# Side-chain swaps in a nanobody against a HAD domain-containing protein

The target is a HAD domain-containing protein from Xanthocytophaga: MINKPENTSVRPWHILLDIDGVFITTPIWKPDMLHEDGYSDFCQDCVQNFNELVQQIDARIIVTSSRRYTKTKEELALIFQNRGIFTPIGALLPIYENVNNRKEELTLFILQNMYEKYLIIDDDLSLHELEPAIKQNCIITTYSKGFNKEALVAAQLLISG

The starting nanobody, numbered sequentially rather than by an antibody scheme: QVQLQESGGGLVQAGGSLRLSCAASGRTFGIFAMGWFRQAPGKEREFVAAVRWHSGNTYYADSVKGRFTISRDNAKNTVFLQMNSLKPEDTAVYYCAGRDFGLFSSNLDESFYWGKGTQVTVSS

Folding the sequences together gives this model.
Amino acid sequence: MINKPENTSVRPWHILLDIDGVFITTPIWKPDMLHEDGYSDFCQDCVQNFNELVQQIDARIIVTSSRRYTKTKEELALIFQNRGIFTPIGALLPIYENVNNRKEELTLFILQNMYEKYLIIDDDLSLHELEPAIKQNCIITTYSKGFNKEALVAAQLLISG
Amino acid sequence: QVQLQESGGGLVQAGGSLRLSCAASGRTFGIFAMGWFRQAPGKEREFVAAVRWHSGNTYYADSVKGRFTISRDNAKNTVFLQMNSLKPEDTAVYYCAGRDFGLFSSNLDESFYWGKGTQVTVSS
């Protein structure tokens, strides 16, 4: 008799995660602070807040950052790990032809993937224009503050509700 | 390598308007941001305005807020700076700047591709 593994599926939270304005709060017109691995460093308070959030849930990261244009999923995972983020990266947001704003990218992606549980963390102001059903899953950060304590509290309320 | 081509500079009276444009060409892995810096004689180059390329989020120096508007045409890899209510202190060489995802550096000049600059002169 062959025992099958039990099909116990806890649907993970999919966190659609930007980097600039979430972990990097240096103004875009100034040089990055660099981590010892040679890549842009992250705000440690923002990393700590993100790790506090994800310890409450089973999470997979979907990287939405434009930094995905020059880095593979594996390279981004190492960059995150070097900065203390060990939550697995499950995917990178696709690059959609002729799409020129984050609202449209996210709308297309969410409609195509039908995730049961997801959260969007991004500073992009176009997210205020999302359809209400998607917008209710957004934590819209302020670029200069990133994923600060206020954003963490908002995200914790969202995953509880 | 990305090449930046500015246009639209010139001489204008105080209170007037100019529109600068900058087109990016060449191969890139992806534009992170484009924007404008300016440098007046005897002064350091200073930030004017920028747009994050995919998000469309815009940023302005305090000295130009409410007077200047940055915009973009993603299909043409072109950024525009609409400059209204110009003042003599806006006189400078305006440099287009573009940031590729491969240009993350602790040095400002190495963090951007730079255009050759276009002169804007505002007379009183």
């Amino acid at each position: 008799m062959i025992n099958k593994p039990e099909n116990t599926s806890v649907r993970p939270w999919h966190i659609l995660l930007d980097i600039d304005g979430v972990f990097i709060t240096t103004p875009i017109w100034k040089p990055d602070m660099l981590h010892e691995d040679g890549y842009s460093d992250f705000c440690q308070d923002c990393v700590q807040n993100f790790n506090e959030l994800v310890q409450q849930i089973d999470a997979r990261i979907i990287v939405t950052s434009s930094r995905r244009y020059t880095k593979t999923k594996e390279e981004l995972a190492l960059i995150f790990q070097n900065r203390g983020i060990f939550t697995p990266i499950g995917a990178l947001l696709p690059i959609y032809e002729n799409v020129n704003n984050r609202k449209e990218e996210l709308t297309l992606f969410i409609l195509q993937n039908m995730y049961e549980k997801y959260l969007i963390i991004d500073d992009d102001l176009s997210l205020h224009e999302l359809e209400p059903a998607i917008k209710q899953n957004c934590i819209i950060t302020t670029y200069s503050k990133g994923f600060n304590k206020e954003a963490l509290v908002a995200a914790q309320l969202l995953i509880s509700g | 390598q990305v090449q930046l081509q500015e246009s639209g500079g010139g001489l204008v009276q105080a209170g007037g308007s100019l529109r600068l444009s900058c087109a990016a060409s060449g191969r890139t892995f992806g534009i992170f941001a484009m924007g404008w810096f300016r440098q007046a004689p005897g002064k350091e180059r200073e930030f004017v305005a920028a747009v994050r390329w995919h998000s469309g989020n815009t940023y302005y120096a305090d000295s130009v807020k409410g007077r200047f508007t940055i915009s973009r045409d993603n299909a043409k890899n072109t950024v525009f700076l609409q400059m209204n209510s110009l003042k003599p202190e806006d006189t400078a060489v305006y440099y287009c700047a573009g940031r590729d995802f491969g240009l993350f550096s602790s040095n400002l000049d190495e963090s951007f591709y730079w255009g050759k600059g276009t002169q804007v002169t505002v007379s009183s």

Every structure and binding effect here is a model prediction, and none should be taken as an experimental finding.

1. Y59S/S105D versus the starting design, our initial template: the predicted advantage goes to the template. The binder's Y59, in CDR2, lies against the target's I28, W29 and Y143, while S105 in CDR3 forms a backbone-to-backbone hydrogen bond with the target's D32. The variant cannot be placed reliably on the target. Losing the aromatic ring could be responsible, as could putting an acid beside D32, and the pair doesn't tell us which.

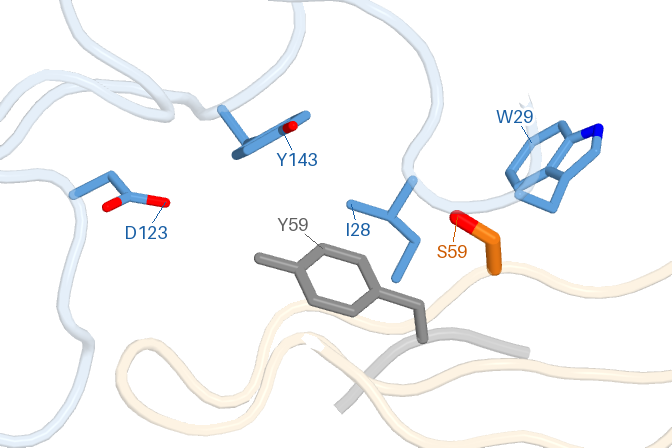
Y59S near the target's I28, W29, D123 and Y143, with the old side chain in gray, the new one in orange and target residues in blue. Only one of the repeated predictions is pictured each time, with dashes for its possible hydrogen bonds; the text goes by what most predictions agree on, which may be fewer bonds.

2. Predicted binding under N57D/F104Q is improved. In CDR3, F104 rests against the target's D32 and R67, whereas Q104 lies along Y39 and hydrogen-bonds to both the side chain and backbone of S40. An amide seems well suited to this polar loop. The CDR2 swap looks less helpful: N57 hydrogen-bonds to the target's D123 and L125, and D57 trades those bonds for a negative charge near D123. The binder's R52 also loses its bonds to D18 and D20. Q104 is the more plausible source of the gain, though neither swap is tested alone. Both enter the template.

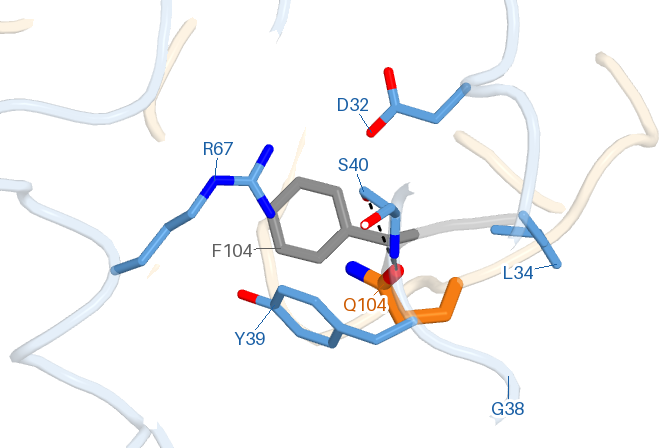
F104Q with the target's D32, L34, G38, Y39, S40 and R67.

3. Introduce F101L/S106H and you get no real shift in predicted binding. In CDR3, F101 covers the target's helical S66 and R67, while the smaller leucine reaches only R67. S106 merely skims P31, D32 and L34, and histidine makes firmer contact with L34. The binder's H54 also picks up N100. Small gains and losses may be cancelling, and the template stays.

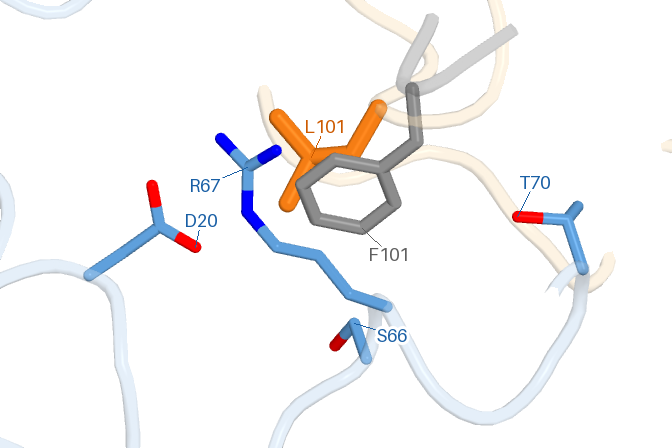
F101L with the target's D20, S66, R67 and T70.

4. Following F112G, the target is expected to be bound far more weakly than by the template. F112, in CDR3, sets its ring against W29, an exposed tryptophan on a target loop. Glycine removes the side chain entirely, and the model no longer finds a convincing complex. Covering W29 probably matters a great deal, although glycine may also loosen CDR3.

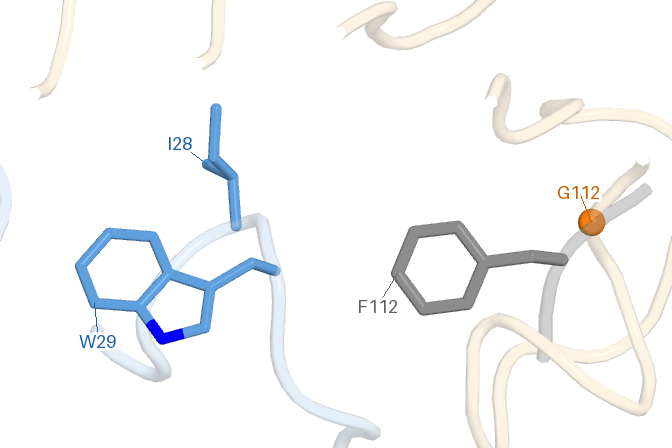
F112G beside the target's I28 and W29.

5. Against the target, the R52L variant is predicted to perform far worse than the template. R52, in CDR2, does two jobs: it lies against the target's I28 and Y143, and its charged tip forms a salt bridge with D123. Leucine keeps the nonpolar contacts but cannot make the bridge. That points to the positive charge as the vital feature, as one might expect beside an acidic patch.

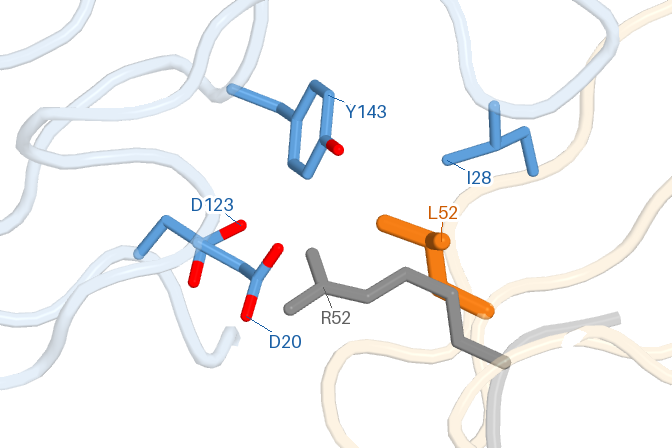
R52L among the target's D20, I28, D123 and Y143.

6. So, R52H/S111G versus the template: the variant is modelled to bind much more weakly. No dependable arrangement of the two proteins emerges. Histidine is shorter than arginine and mostly uncharged at neutral pH, so it probably cannot maintain the bridge to the target's D123. That fits the leucine result. S111 in CDR3 only brushes the target's P31, but a glycine there could add to the damage.

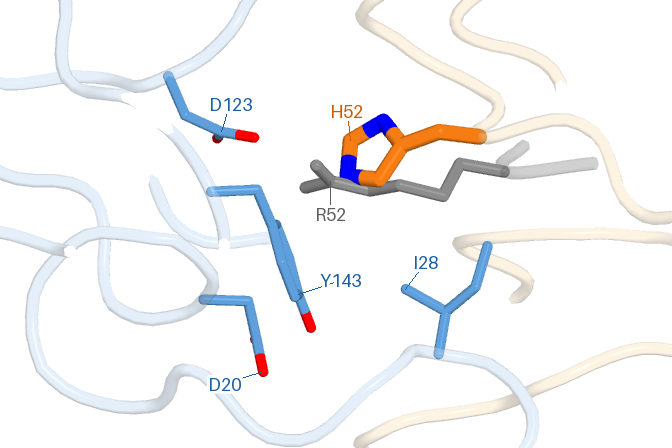
R52H among the target's D20, I28, D123 and Y143.

7. S55F/F112L against the template: the template has the predicted advantage. S55 in CDR2 just grazes the target's D124, and phenylalanine extends over both D123 and D124. That is more contact, but a nonpolar ring is a poor partner for carboxylates. Meanwhile, L112 loses the hold that F112 has on W29. Either swap could hurt, and the second echoes the glycine result.

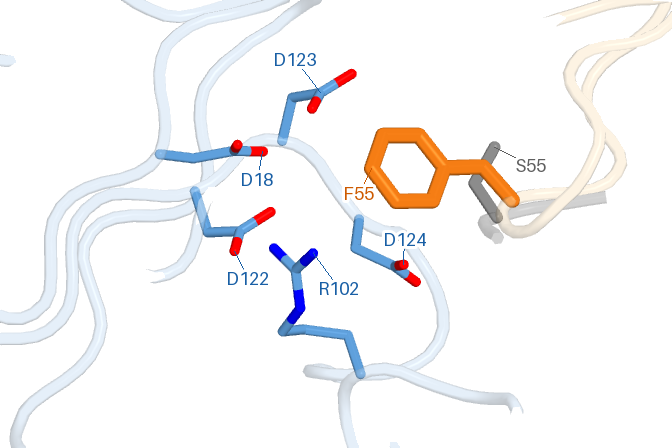
S55F with the target's D18, R102, D122, D123 and D124.

8. Modelled binding under H54R/R99K is improved. In the template, H54 of CDR2 has only slight contact with the target's S66, N100 and D124. The longer arginine hydrogen-bonds to Y69 and forms a salt bridge with E105, though it also comes near the positive R102. In CDR3, K99 preserves R99's salt bridge to D32 and its hydrogen bond to the K30 backbone, while nonpolar contact replaces the bond to the I28 backbone. The new bonds at 54 offer a tempting explanation, but the credit belongs to the pair. Both swaps are carried forward.

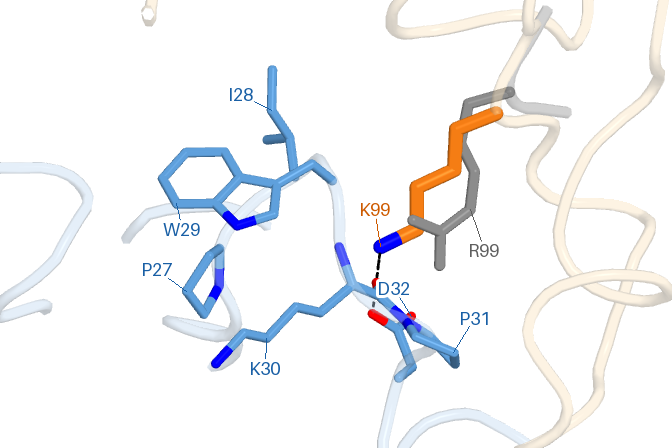
R99K along the target's P27, I28, W29, K30, P31 and D32.

9. Make R52K/S106T and what you get is essentially unchanged predicted binding. Lysine reproduces arginine's contacts with the target's I28 and Y143, along with the D123 salt bridge. Threonine at 106 settles against L34, which serine only skims. Set beside leucine and histidine, this suggests that position 52 needs a long, positive side chain, and that either basic residue can serve. The template keeps R52 and S106.

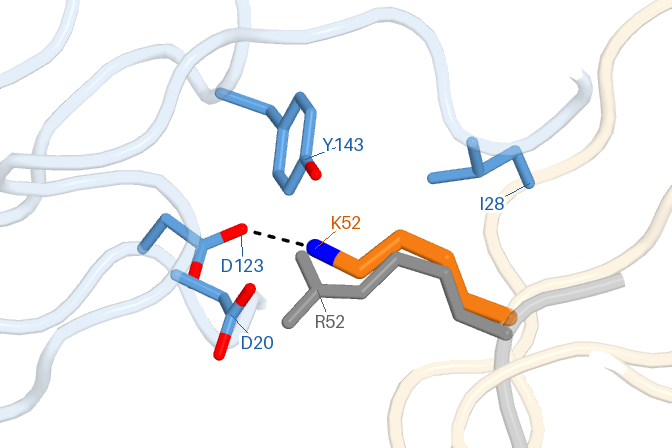
R52K among the target's D20, I28, D123 and Y143.

10. With G30L, the target should be bound about as well as by the template, according to the model. G30 in CDR1 has no lasting contact, whereas leucine reaches the target's T70. The nearby binder residue F32 also gains contact with D20, I28 and Y143. The contacts don't explain why this brings no benefit, and the swap is left behind.

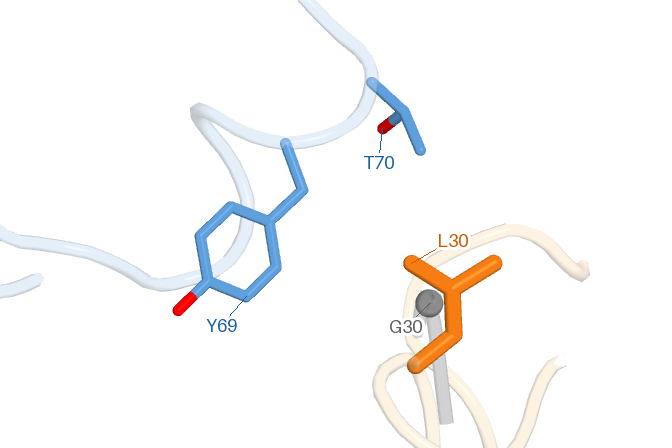
G30L next to the target's Y69 and T70.

11. The F112D variant performs far worse than the template in the prediction. In the current template, F112 lies against the target's W29 and K30. Aspartate might in principle pair with that lysine, but no credible complex forms. A small, charged side chain is a poor cover for tryptophan. Together with the glycine and leucine variants, this suggests that position 112 needs a broad aromatic surface.

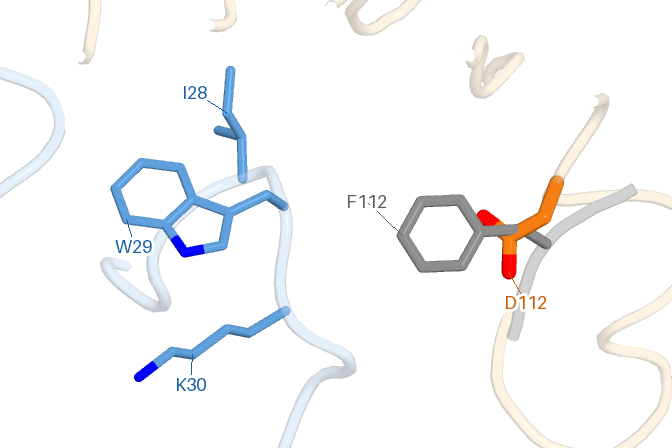
F112D beside the target's I28, W29 and K30.

12. V51L/S106L compared with the template: the variant is predicted to bind much more weakly. Position 51 in CDR2 is only marginally in contact with the target's I28, before and after. L106 still skims P31 and D32 but no longer L34. The clearest change is indirect, as the binder's R52 comes off I28. Since variants with histidine or threonine at 106 hold up, one suspects that L51 disturbs its neighbor, but these modest contact changes don't account for so large a drop.

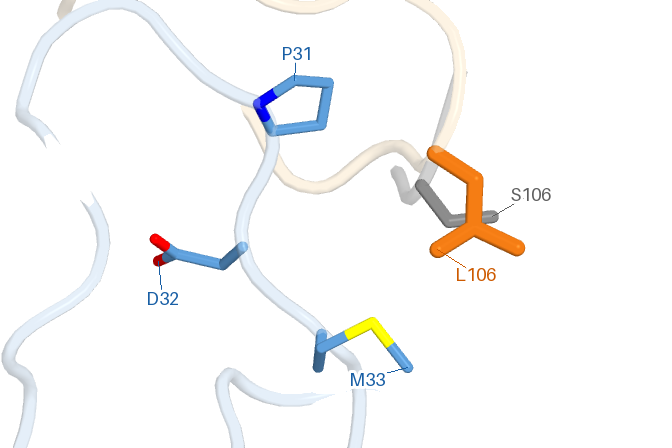
S106L near the target's P31, D32 and M33.

13. F29Y/R54N versus the template, in predicted binding: a tie. In CDR1, tyrosine lies against the target's Y69 just as phenylalanine does. N54 gives up arginine's bonds to Y69 and E105 and escapes the nearby R102. It hydrogen-bonds to D124 instead and pairs backbone to backbone with L125. Elsewhere, the binder's F32 gains contacts and Q104 loses its bonds to S40. The E105 bridge therefore seems replaceable when other interactions compensate. The template is unchanged.

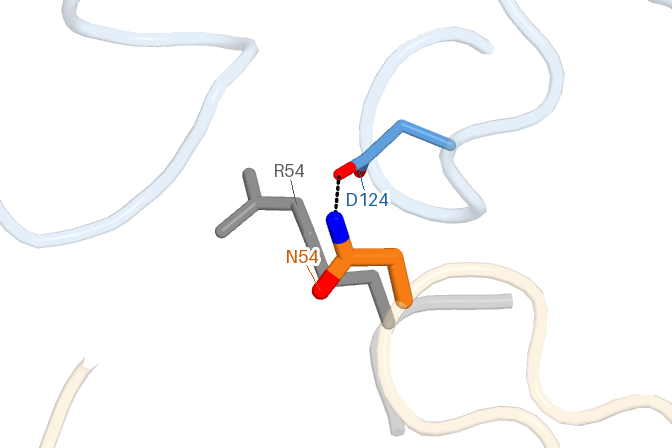
R54N near the target's D124, with the old binder laid onto the new pose.

14. Computed binding under V51P/N107K is impaired. V51 and the CDR3 residue N107 lightly touch the target's I28 and P31, respectively, and neither replacement keeps a stable contact. The binder shifts on the target: its A50 and R52 leave I28, and R52 loses the D123 bridge. Proline restricts the backbone and lacks an amide hydrogen, so it may distort the strand leading to R52, though K107 could contribute too.

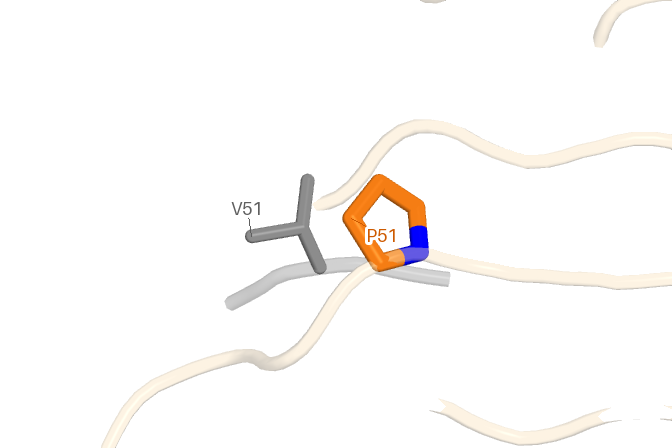
V51P, with no target residue close enough to be drawn.

15. Introduce S55G and you get an improvement in predicted binding. S55 has no persistent target contact in this template, and glycine comes only lightly against the target's D124 and L125. So little new contact hardly explains the gain. Glycine may let CDR2 turn more comfortably, or leave room beside the target loop, which would also fit the poorer showing of the variant with phenylalanine here. The swap is kept.

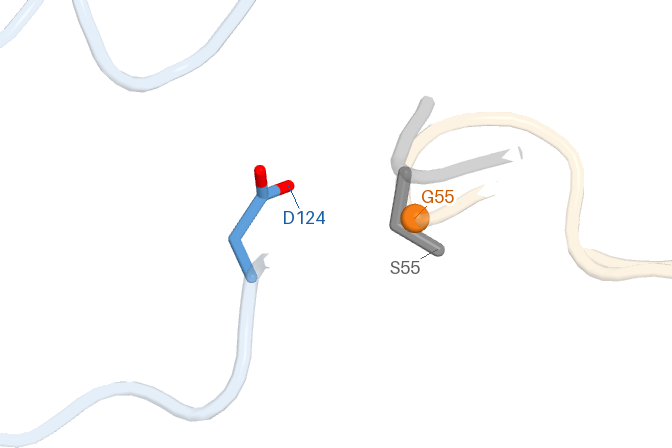
S55G beside the target's D124.

The best design overall carries H54R/S55G/N57D/R99K/F104Q. It is predicted to bind far better than the starting nanobody, and its interface is modelled with confidence.

Its sequence is: QVQLQESGGGLVQAGGSLRLSCAASGRTFGIFAMGWFRQAPGKEREFVAAVRWRGGDTYYADSVKGRFTISRDNAKNTVFLQMNSLKPEDTAVYYCAGKDFGLQSSNLDESFYWGKGTQVTVSS

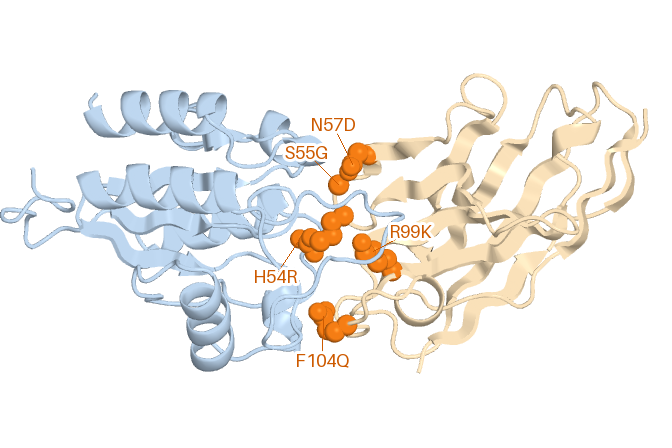
The whole final complex, with the target in pale blue, the binder in pale orange and side chains that differ from the start as orange spheres.

What does this target want from a binder? The predictions favor a nonpolar cradle for its loop from I28 to P31. The binder's F32, A33, A50 and Y59 meet I28, while F37, F47, Y59 and F112 surround W29, and L108 and S111 lie against P31. The evidence is strongest for keeping an aromatic ring at 112. Beside this cradle, the predictions favor a long, positive side chain at 52, arginine or lysine, to reach the target's D123. Position 99 likewise holds a basic residue paired with D32 in both the starting and final designs.

Around that core, the models favor glycine at binder position 55 and are compatible with polar side chains that find partners: arginine or asparagine at 54, and glutamine at 104 facing the target's S40. Those polar choices, like D57 and K99, appear only in paired swaps, so their individual worth is uncertain. Extra contact from positions 30 and 106 brings no evident gain. The predictions argue most firmly against shrinking or charging F112 and against removing the charge at 52. They also suggest leaving V51 and Y59 alone and avoiding bulk at 55, although those warnings rest on paired swaps.